Substitutions in a nanobody against a Bacteroidota CpXC domain-containing protein

Target sequence: MKNNFICPRCKGYLNVGDYIILAADTEHKDAGLILLSPELGNYSVKTNSEFEIRAGEKYDFFCPVCQEKLATDVHDNLSRILMIDNNNNQYEILFSKIAGEKSTYKIIGESLEIYGDNKSNYMDFINLSNFK

Starting nanobody sequence: QVQLQESGGGLVQPGGSLRLSCAASGFTLSSRDMIWVRQAPEKGLEWVSTILGSDGETYYKDSVKGRFTVSRDNAKNTLYLQMNSLKPEDAAQYYCATPRSGLWHGQYRGQGTQVTVSS

Folding the sequences together gives this model.
């Protein structure tokens, strides 16, 4: 009973076995694929061994299928994808672009679920954008 | 100029095999993470398989695992997708792609190659 994750632009599925696949650019001019956990609040990542992740560095995430930048107007440090649950409800998933920052927001209508040790970091921006 | 060109599609019977090719020009393919994606009319775009950079580690969508194999030929700068035991649900336009730093996103995927599985 797996949630499906999709690109907001092309609607392509981002699920890859037990992972979500995204393309990423780093501030130090590297690019590659990042495999993330589909379990919200699980911040483990998988990459090739030469793709250096530097704590505190901001990453740009892209759809690996259509290459749309996974951005949101809520905050420049957040990326946006969509999630479809088993009941066919569609959520916005906002998550931090900063390596080591554990902030994830699951949003449908006025409902908000919050994940991670750094979950308070963007709450003011979330409240101004989606719950006003 | 950076280009990817897919080939090797065609019409096969269920249970048949095809090998798709993705010829790369303007960059060294074997140093890059590469993906195969496919598009069927009713399902949108979906990821099929990945080969990670110089490590060569591979990942597959569950429905193709054990049937499809992604590989590279460095001398030909070409990515391959060997597709065995093809099913009607595998029929799609297949594209190879690479993630890129920079602005020229439209050059990461070619025109694609059509796979049709007749029952």
């Amino acid at each position: 009973m797996k949630n499906n994750f999709i690109c907001p632009r092309c609607k392509g599925y981002l699920n890859v076995g037990d992972y979500i696949i995204l393309a990423a650019d780093t501030e130090h001019k590297d690019a590659g694929l990042i495999l993330l956990s589909p379990e919200l609040g699980n911040y483990s990542v998988k990459t090739n061994s030469e793709f250096e992740i530097r704590a505190g560095e901001k990453y740009d995430f892209f759809c690996p299928v259509c290459q749309e930048k996974l951005a949101t107007d809520v905050h420049d440090n957040l990326s946006r994808i969509l999630m479809i649950d088993n009941n066919n409800n569609q959520y916005e998933i906002l998550f931090s672009k900063i390596a080591g920052e554990k902030s994830t927001y699951k949003i449908i209508g006025e409902s908000l679920e919050i994940y991670g040790d750094n979950k308070s970091n963007y709450m003011d921006f979330i409240n101004l954008s989606n719950f006003k | 100029q950076v280009q990817l060109q897919e080939s090797g599609g065609g019409l096969v019977q269920p249970g048949g095999s095809l090998r798709l090719s993705c010829a790369a020009s303007g960059f060294t393919l074997s140093s890059r993470d590469m993906i195969w994606v496919r598009q069927a009319p009713e399902k949108g775009l979906e990821w099929v398989s990945t080969i990670l950079g110089s490590d060569g580690e591979t990942y597959y969508k569950d429905s193709v695992k054990g049937r499809f194999t992604v590989s590279r030929d460095n001398a030909k700068n070409t990515l391959y997708l060997q597709m065995n035991s093809l099913k009607p649900e595998d029929a799609a336009q297949y594209y190879c792609a690479t993630p890129r730093s920079g602005l020229w996103h439209g050059q990461y995927r070619g025109q694609g190659t059509q796979v049709t599985v007749s029952s």

The site on the CpXC domain-containing protein spans several strands and their neighbouring loops, with a nonpolar patch around target I21 and L33. In the starting nanobody, D33 of CDR1 hydrogen bonds to the target's L33 backbone and to its N48, while binder I35, T50, L52 and P99 gather around target L33. Framework residues V37, L45 and W47 cover target V16, I21 and V65, and CDR2 meets the polar stretch from target K46 to E50. Numbering is sequential along each chain and follows no antibody scheme. All structures and binding effects here are computed, and experiments would be needed to confirm them. Each design is made from the best one so far, called the baseline, and compared with it.

The predicted effect of Y59A on binding is detrimental. In CDR2, Y59 rests against target L35 and K46, whereas alanine only grazes target V16. Binder T50 also loses contact with target L33, and binder P99 with target G32. A methyl group is probably too short to cover the surface that the ring reaches.

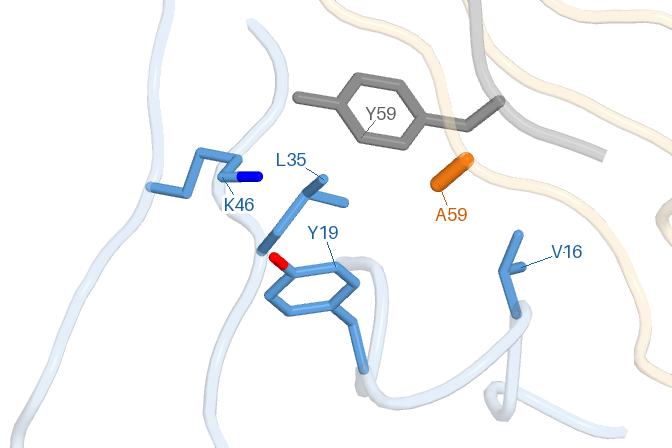
Y59A beside target V16, Y19, L35 and K46, with the old side chain in gray, the new one in orange and target residues in blue. Only one of the repeated predictions is pictured each time, with dashes for its possible hydrogen bonds; the text counts only contacts that most of the models share.

Owing to D33G/P99L, the complex is expected to weaken. Glycine removes the CDR1 carboxylate that bonds to target L33 and N48, and leucine replaces a CDR3 proline lying against target G32 and L33. The variant cannot be placed reliably on the target, so its contacts are unknown, and neither substitution can be blamed alone.

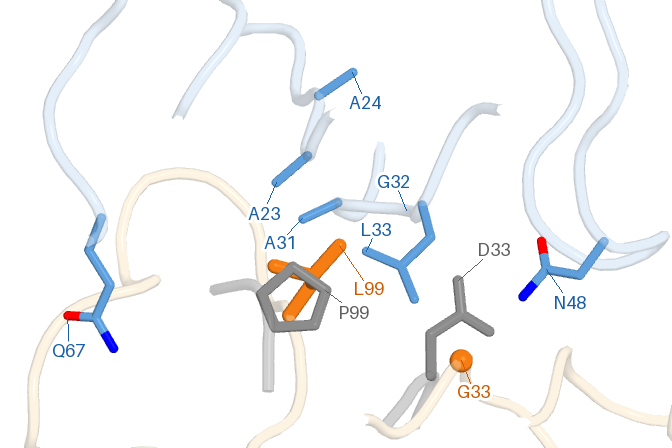
D33G/P99L with target A23, A24, A31, G32, L33, N48 and Q67.

Carrying L52E, the binder is predicted to bind far worse than the baseline. L52 of CDR2 sits against target L33 and N48, and with glutamate no dependable binding arrangement emerges. A likely cause is the cost of burying a charge beside the target's leucine.

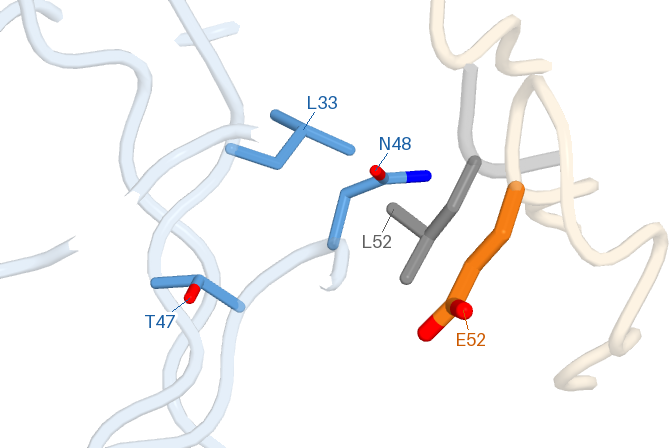
L52E with target L33, T47 and N48.

The computed effect of T98D is about neutral. This CDR3 threonine only brushes target Q67, and aspartate finds no lasting partner, although binder P99 loses its contact with target G32. Position 98 appears to contribute little directly, and the starting design remains the baseline.

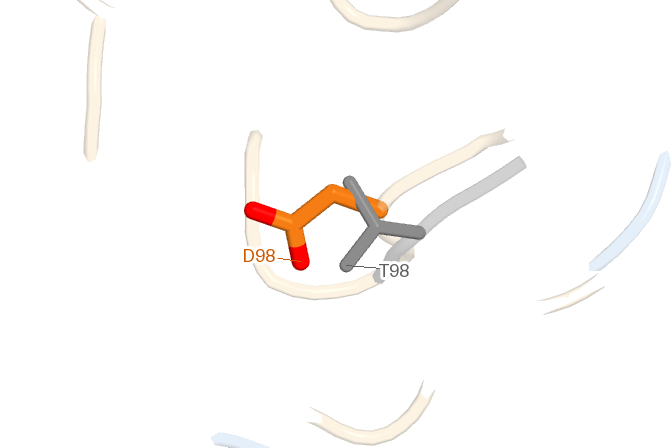
T98D, with no target residue near enough to be drawn.

With W104P, the modelled complex strengthens, and this design becomes the baseline. Neither tryptophan nor proline at this CDR3 position contacts the target consistently, and the gain in packing lies elsewhere, between binder D55 and target S49. Direct contacts therefore do not explain the result. Proline may restrict the loop to shapes that suit binding.

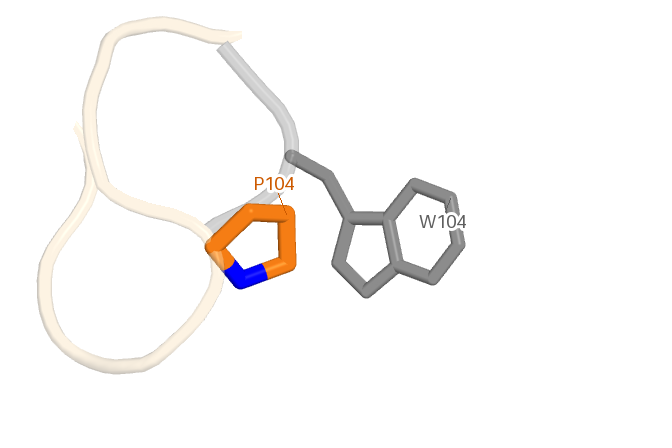
W104P, with no target residue within drawing distance.

Carrying S54P/L103D, the binder is predicted to bind better than the baseline, and both substitutions are kept alongside W104P. In CDR2, proline preserves the serine's contact with target E50 and also leans on target N48. Position 103 in CDR3 has no steady partner as either leucine or aspartate, and a hydrogen bond from binder Y59 to target K46 is lost. A better-packed CDR2 turn could help, as could a polar residue in place of an unengaged leucine, but their contributions are not separated.

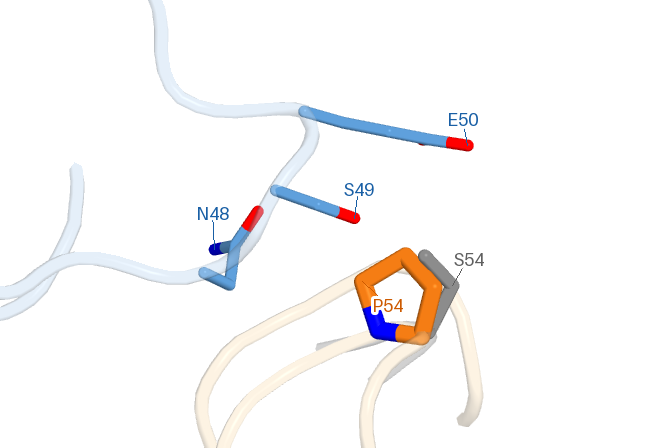
S54P with target N48, S49 and E50.

The effect of L52Y on modelled binding is unfavorable. Leucine contacts target L33 in this baseline. Tyrosine keeps that contact, extends to target L35, T47 and N48, and hydrogen bonds to the backbones of target L33 and K46. In CDR3, binder H105 exchanges its bond to target Q67 for one to target D25, which loses its bond to binder G102. The added contacts evidently do not pay for accommodating the ring. Together with L52E, this suggests a preference for a nonpolar side chain of moderate size.

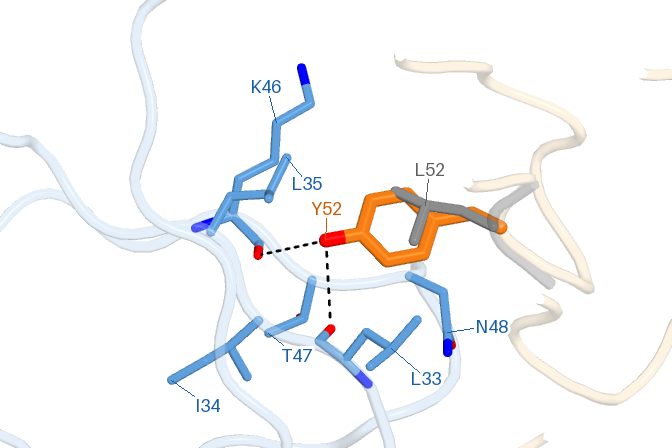
L52Y with target L33, I34, L35, K46, T47 and N48.

After E57W, the complex is expected to stay about as strong as before. The salt bridge from this CDR2 glutamate to target K46 disappears, and tryptophan makes no persistent contact in its place. Binder Y59 gains a hydrogen bond to the same lysine, which may compensate, and salt bridges exposed to water often contribute little. The baseline keeps E57.

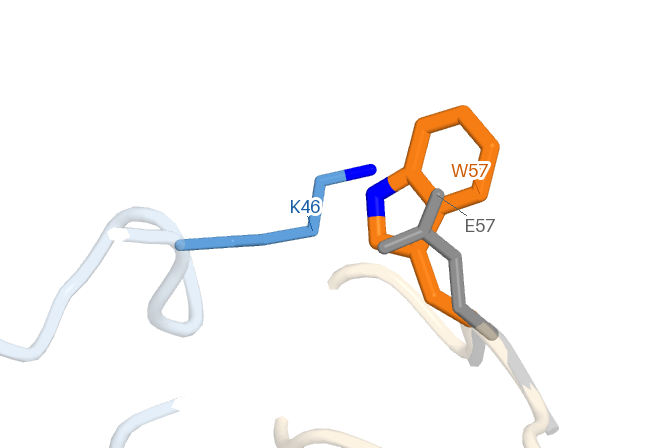
E57W with target K46.

Carrying D33Y, the binder has far weaker predicted binding than the baseline. Aspartate fits against target L33 while bonding to its backbone and to target N48, but the tyrosine variant has no reliable placement. A bulky ring probably cannot reproduce the close approach of a short carboxylate to the strand.

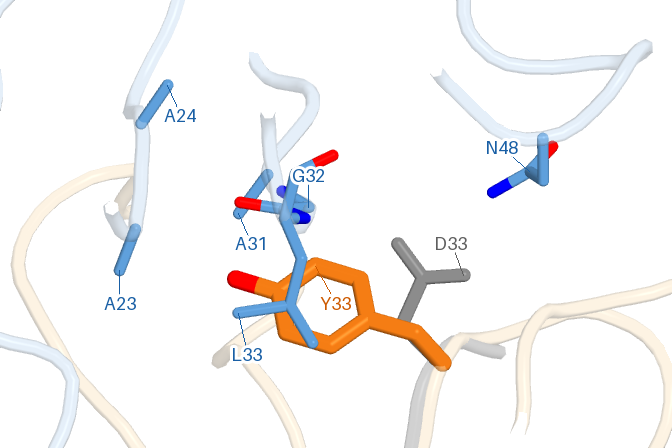
D33Y, laid onto the earlier design's pose, with target A23, A24, A31, G32, L33 and N48.

The predicted effect of G106L is detrimental. G106 of CDR3 lightly touches target Q67, and leucine holds no steady contact. Nearby, binder S101 loses its packing against target D30 and A31, as does binder H105 against target F62, although binder I35 and V37 gain contacts with target P64 and V65. Adding a side chain here may disturb the shape of CDR3.

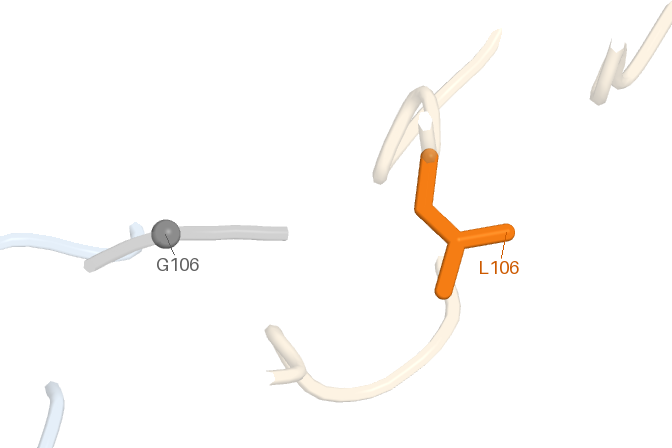
G106L, with the old binder laid onto the new pose and no target residue close enough to be drawn.

Owing to P99D, the modelled complex weakens greatly. Proline lies against target A31, G32 and L33, whereas aspartate only skims these residues and target A23. Further along CDR3, S101 loses contact with target A31, and binder H105 and Q107 lose their hydrogen bonds to target Q67. This nonpolar surface offers little to a carboxylate, and the proline ring may also hold the loop in position.

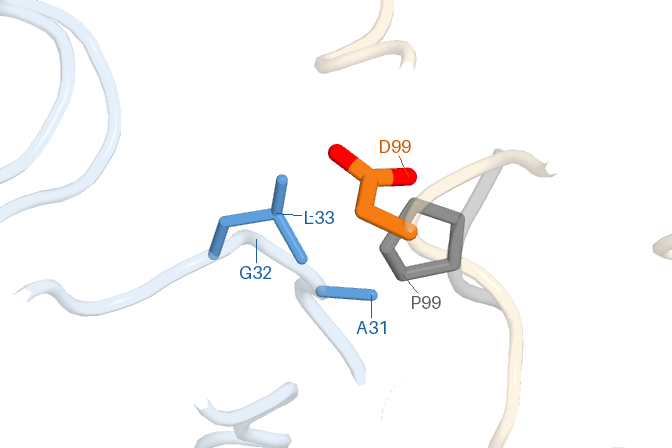
P99D with target A31, G32 and L33.

Carrying G53S/Y59F, the binder is expected to bind worse than the baseline. Phenylalanine retains the tyrosine's contacts with target V16, Y19 and L35 and adds target K46. Serine, like glycine, only brushes target N48, and now target S49 as well. However, binder P54 loses its packing against target N48, and binder D55 loses its packing against target S49 and its bond to that residue's backbone. The serine may distort the CDR2 turn, but neither substitution is tested alone.

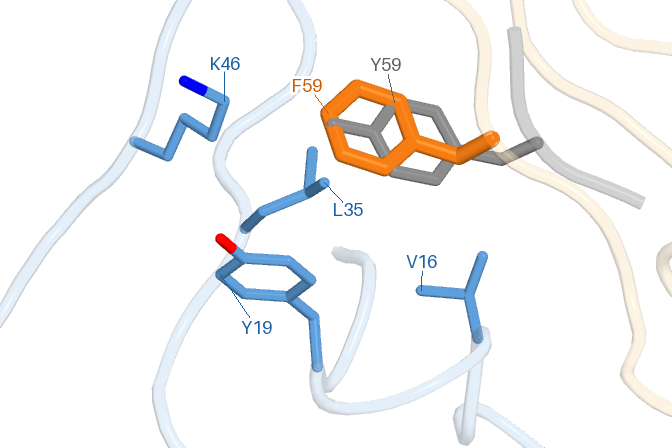
Y59F with target V16, Y19, L35 and K46.

The computed effect of G53S/S101Y is strongly detrimental. In CDR3, S101 contacts target D30 and A31, while tyrosine spreads over target A23, A24, D25, A31 and F62 and bonds to the backbone of target G32. Binder Y59 also gains a bond to target K46. Binder S53 again makes only glancing contact, and P54 and D55 suffer the same losses as with G53S/Y59F. That repetition points to G53S as the source of the CDR2 changes, though the bulky tyrosine may carry its own cost.

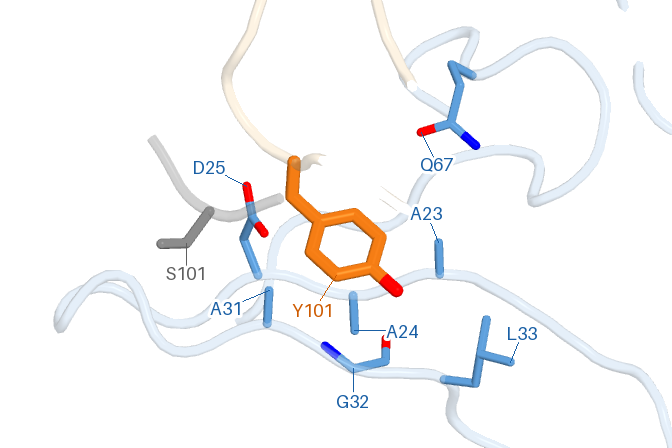
S101Y with target A23, A24, D25, A31, G32, L33 and Q67.

Owing to D33T/G53Q, the complex is predicted to weaken sharply. Threonine lacks the carboxylate that bonds to target L33 and N48, and glutamine adds a long side chain where glycine just reaches target N48. No trustworthy arrangement of the complex results, and either substitution or both could be responsible.

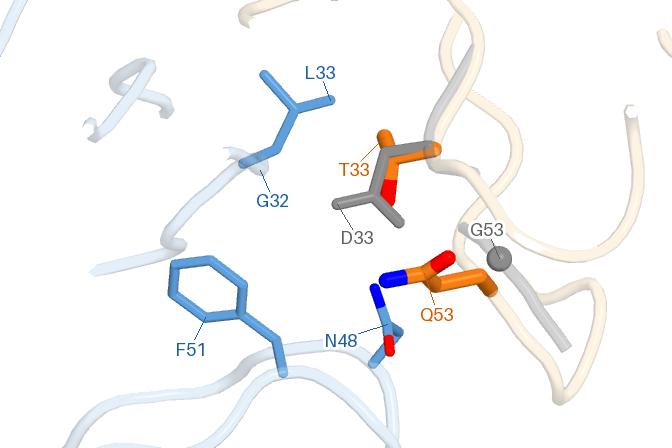
D33T/G53Q, laid onto the earlier design's pose, with target G32, L33, N48 and F51.

Carrying D33I, the binder falls far below the baseline in computed binding, and its position on the target becomes uncertain. Isoleucine could in principle pack against target L33, as aspartate does, but its side chain cannot hydrogen bond to that residue's backbone or to target N48. Nonpolar contact alone seems insufficient here.

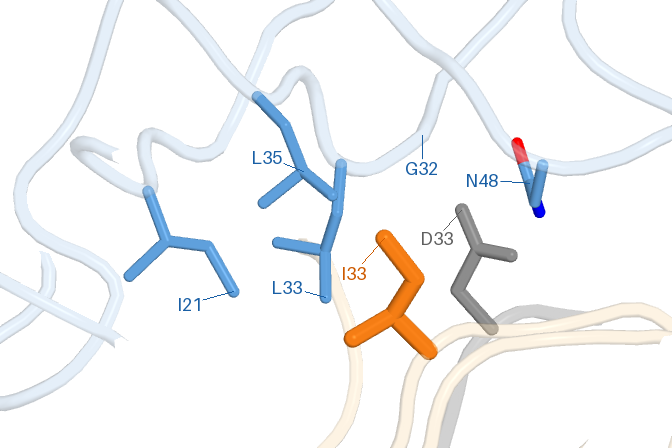
D33I with target I21, G32, L33, L35 and N48.

The predicted effect of D33W/S101I is highly unfavorable. Tryptophan replaces the aspartate bonded to target L33 and N48, and isoleucine replaces the small serine beside target D30 and A31. The new contacts cannot be assigned with confidence. The result agrees with every other replacement of binder D33, while the share due to S101I is unknown.

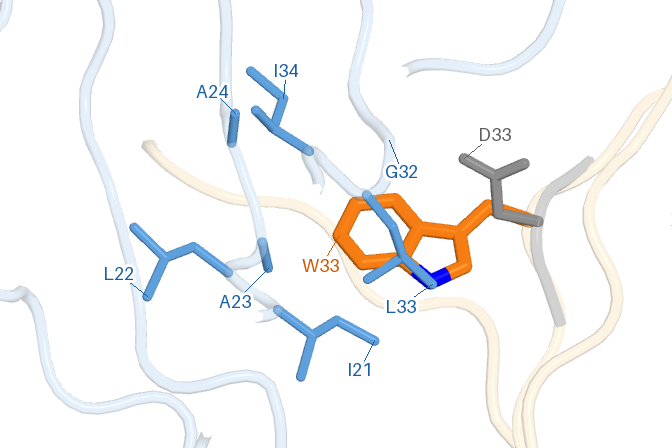
D33W, laid onto the earlier design's pose, with target I21, L22, A23, A24, G32, L33 and I34.

Owing to H105G, the modelled complex strengthens, and this design becomes the baseline. The CDR3 histidine rests on target F62 and bonds to the backbone of target Q67, whereas glycine keeps only a faint contact with F62. Binder P99 now reaches target A23, and binder S101 loses its packing against target A31. Since the position itself gives up contacts, the benefit may come from letting the loop settle more comfortably on the target.

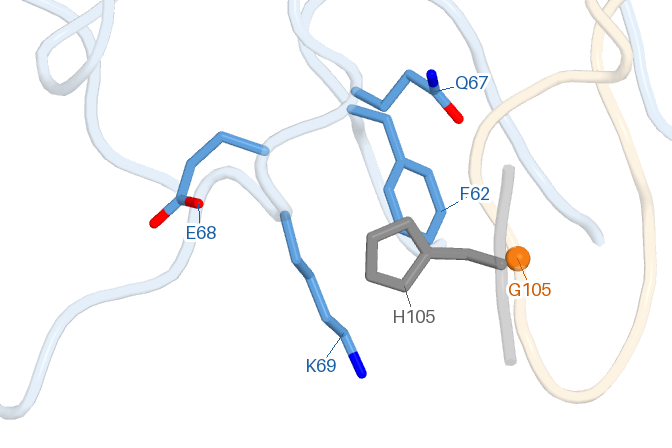
H105G with target F62, Q67, E68 and K69.

Carrying G106H, the binder is predicted to bind worse than the baseline. Glycine grazes target F62 and Q67, and histidine only the latter. Binder S101, G102 and G105 gain hydrogen bonds to target A31, K29 and D25, respectively, but binder T50 and L52 lose their packing against target L33, and binder P99 against target A23. As with G106L, a side chain here appears to shift the loop at the expense of packing elsewhere.

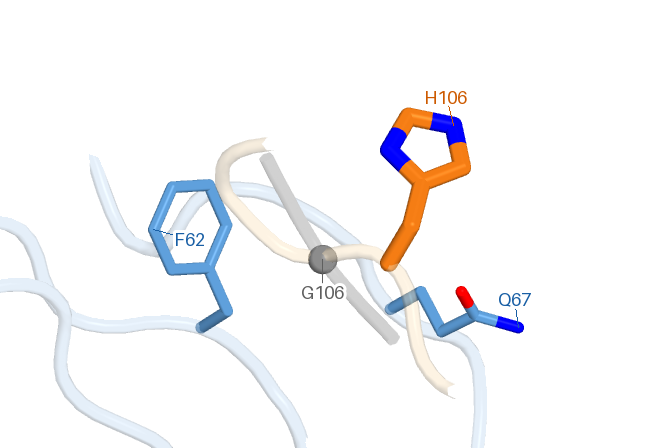
G106H with target F62 and Q67.

The best design overall carries S54P/L103D/W104P/H105G and is predicted to bind far better than the starting nanobody, with a confidently modelled interface.

Final sequence: QVQLQESGGGLVQPGGSLRLSCAASGFTLSSRDMIWVRQAPEKGLEWVSTILGPDGETYYKDSVKGRFTVSRDNAKNTLYLQMNSLKPEDAAQYYCATPRSGDPGGQYRGQGTQVTVSS

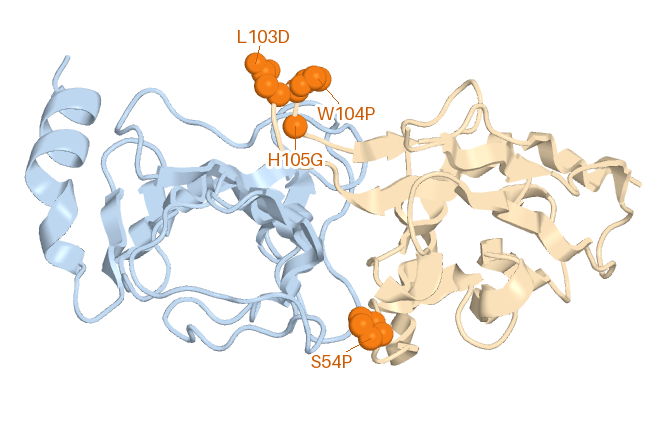
The whole final complex, with the target in pale blue, the binder in pale orange and the side chains that differ from the start as orange spheres.

The predictions favor a binder that engages both the backbone and the side chain of target L33. Binder position 33 calls for aspartate, which bonds to that backbone and to target N48, and every design replacing it fares worse. Around it, the preferred residues are a moderately sized nonpolar leucine at 52 and a proline at 99, the latter against target A23, A31, G32 and L33. An aromatic ring at binder 59 covers target V16, Y19 and L35. Binder I35, L45, W47 and T50 supply further packing, and binder D55 and Q107 bond to the target loops around S49 and Q67, although these positions are not varied.

In the binder's loops, the predictions favor P54 together with D103, proline at 104 and glycine at 105 and 106, probably in large part for their influence on loop shape. Glycine at 53 and serine at 101, which bonds to target D25 and D30, are the safer choices, though the evidence comes only from paired substitutions. Positions 57 and 98 each tolerate the one replacement examined. The changes to avoid are loss of binder D33, a negative charge at 52 or 99, a large ring at 52, truncation of Y59 and a bulky side chain at 106, even when such a change adds contacts in the model.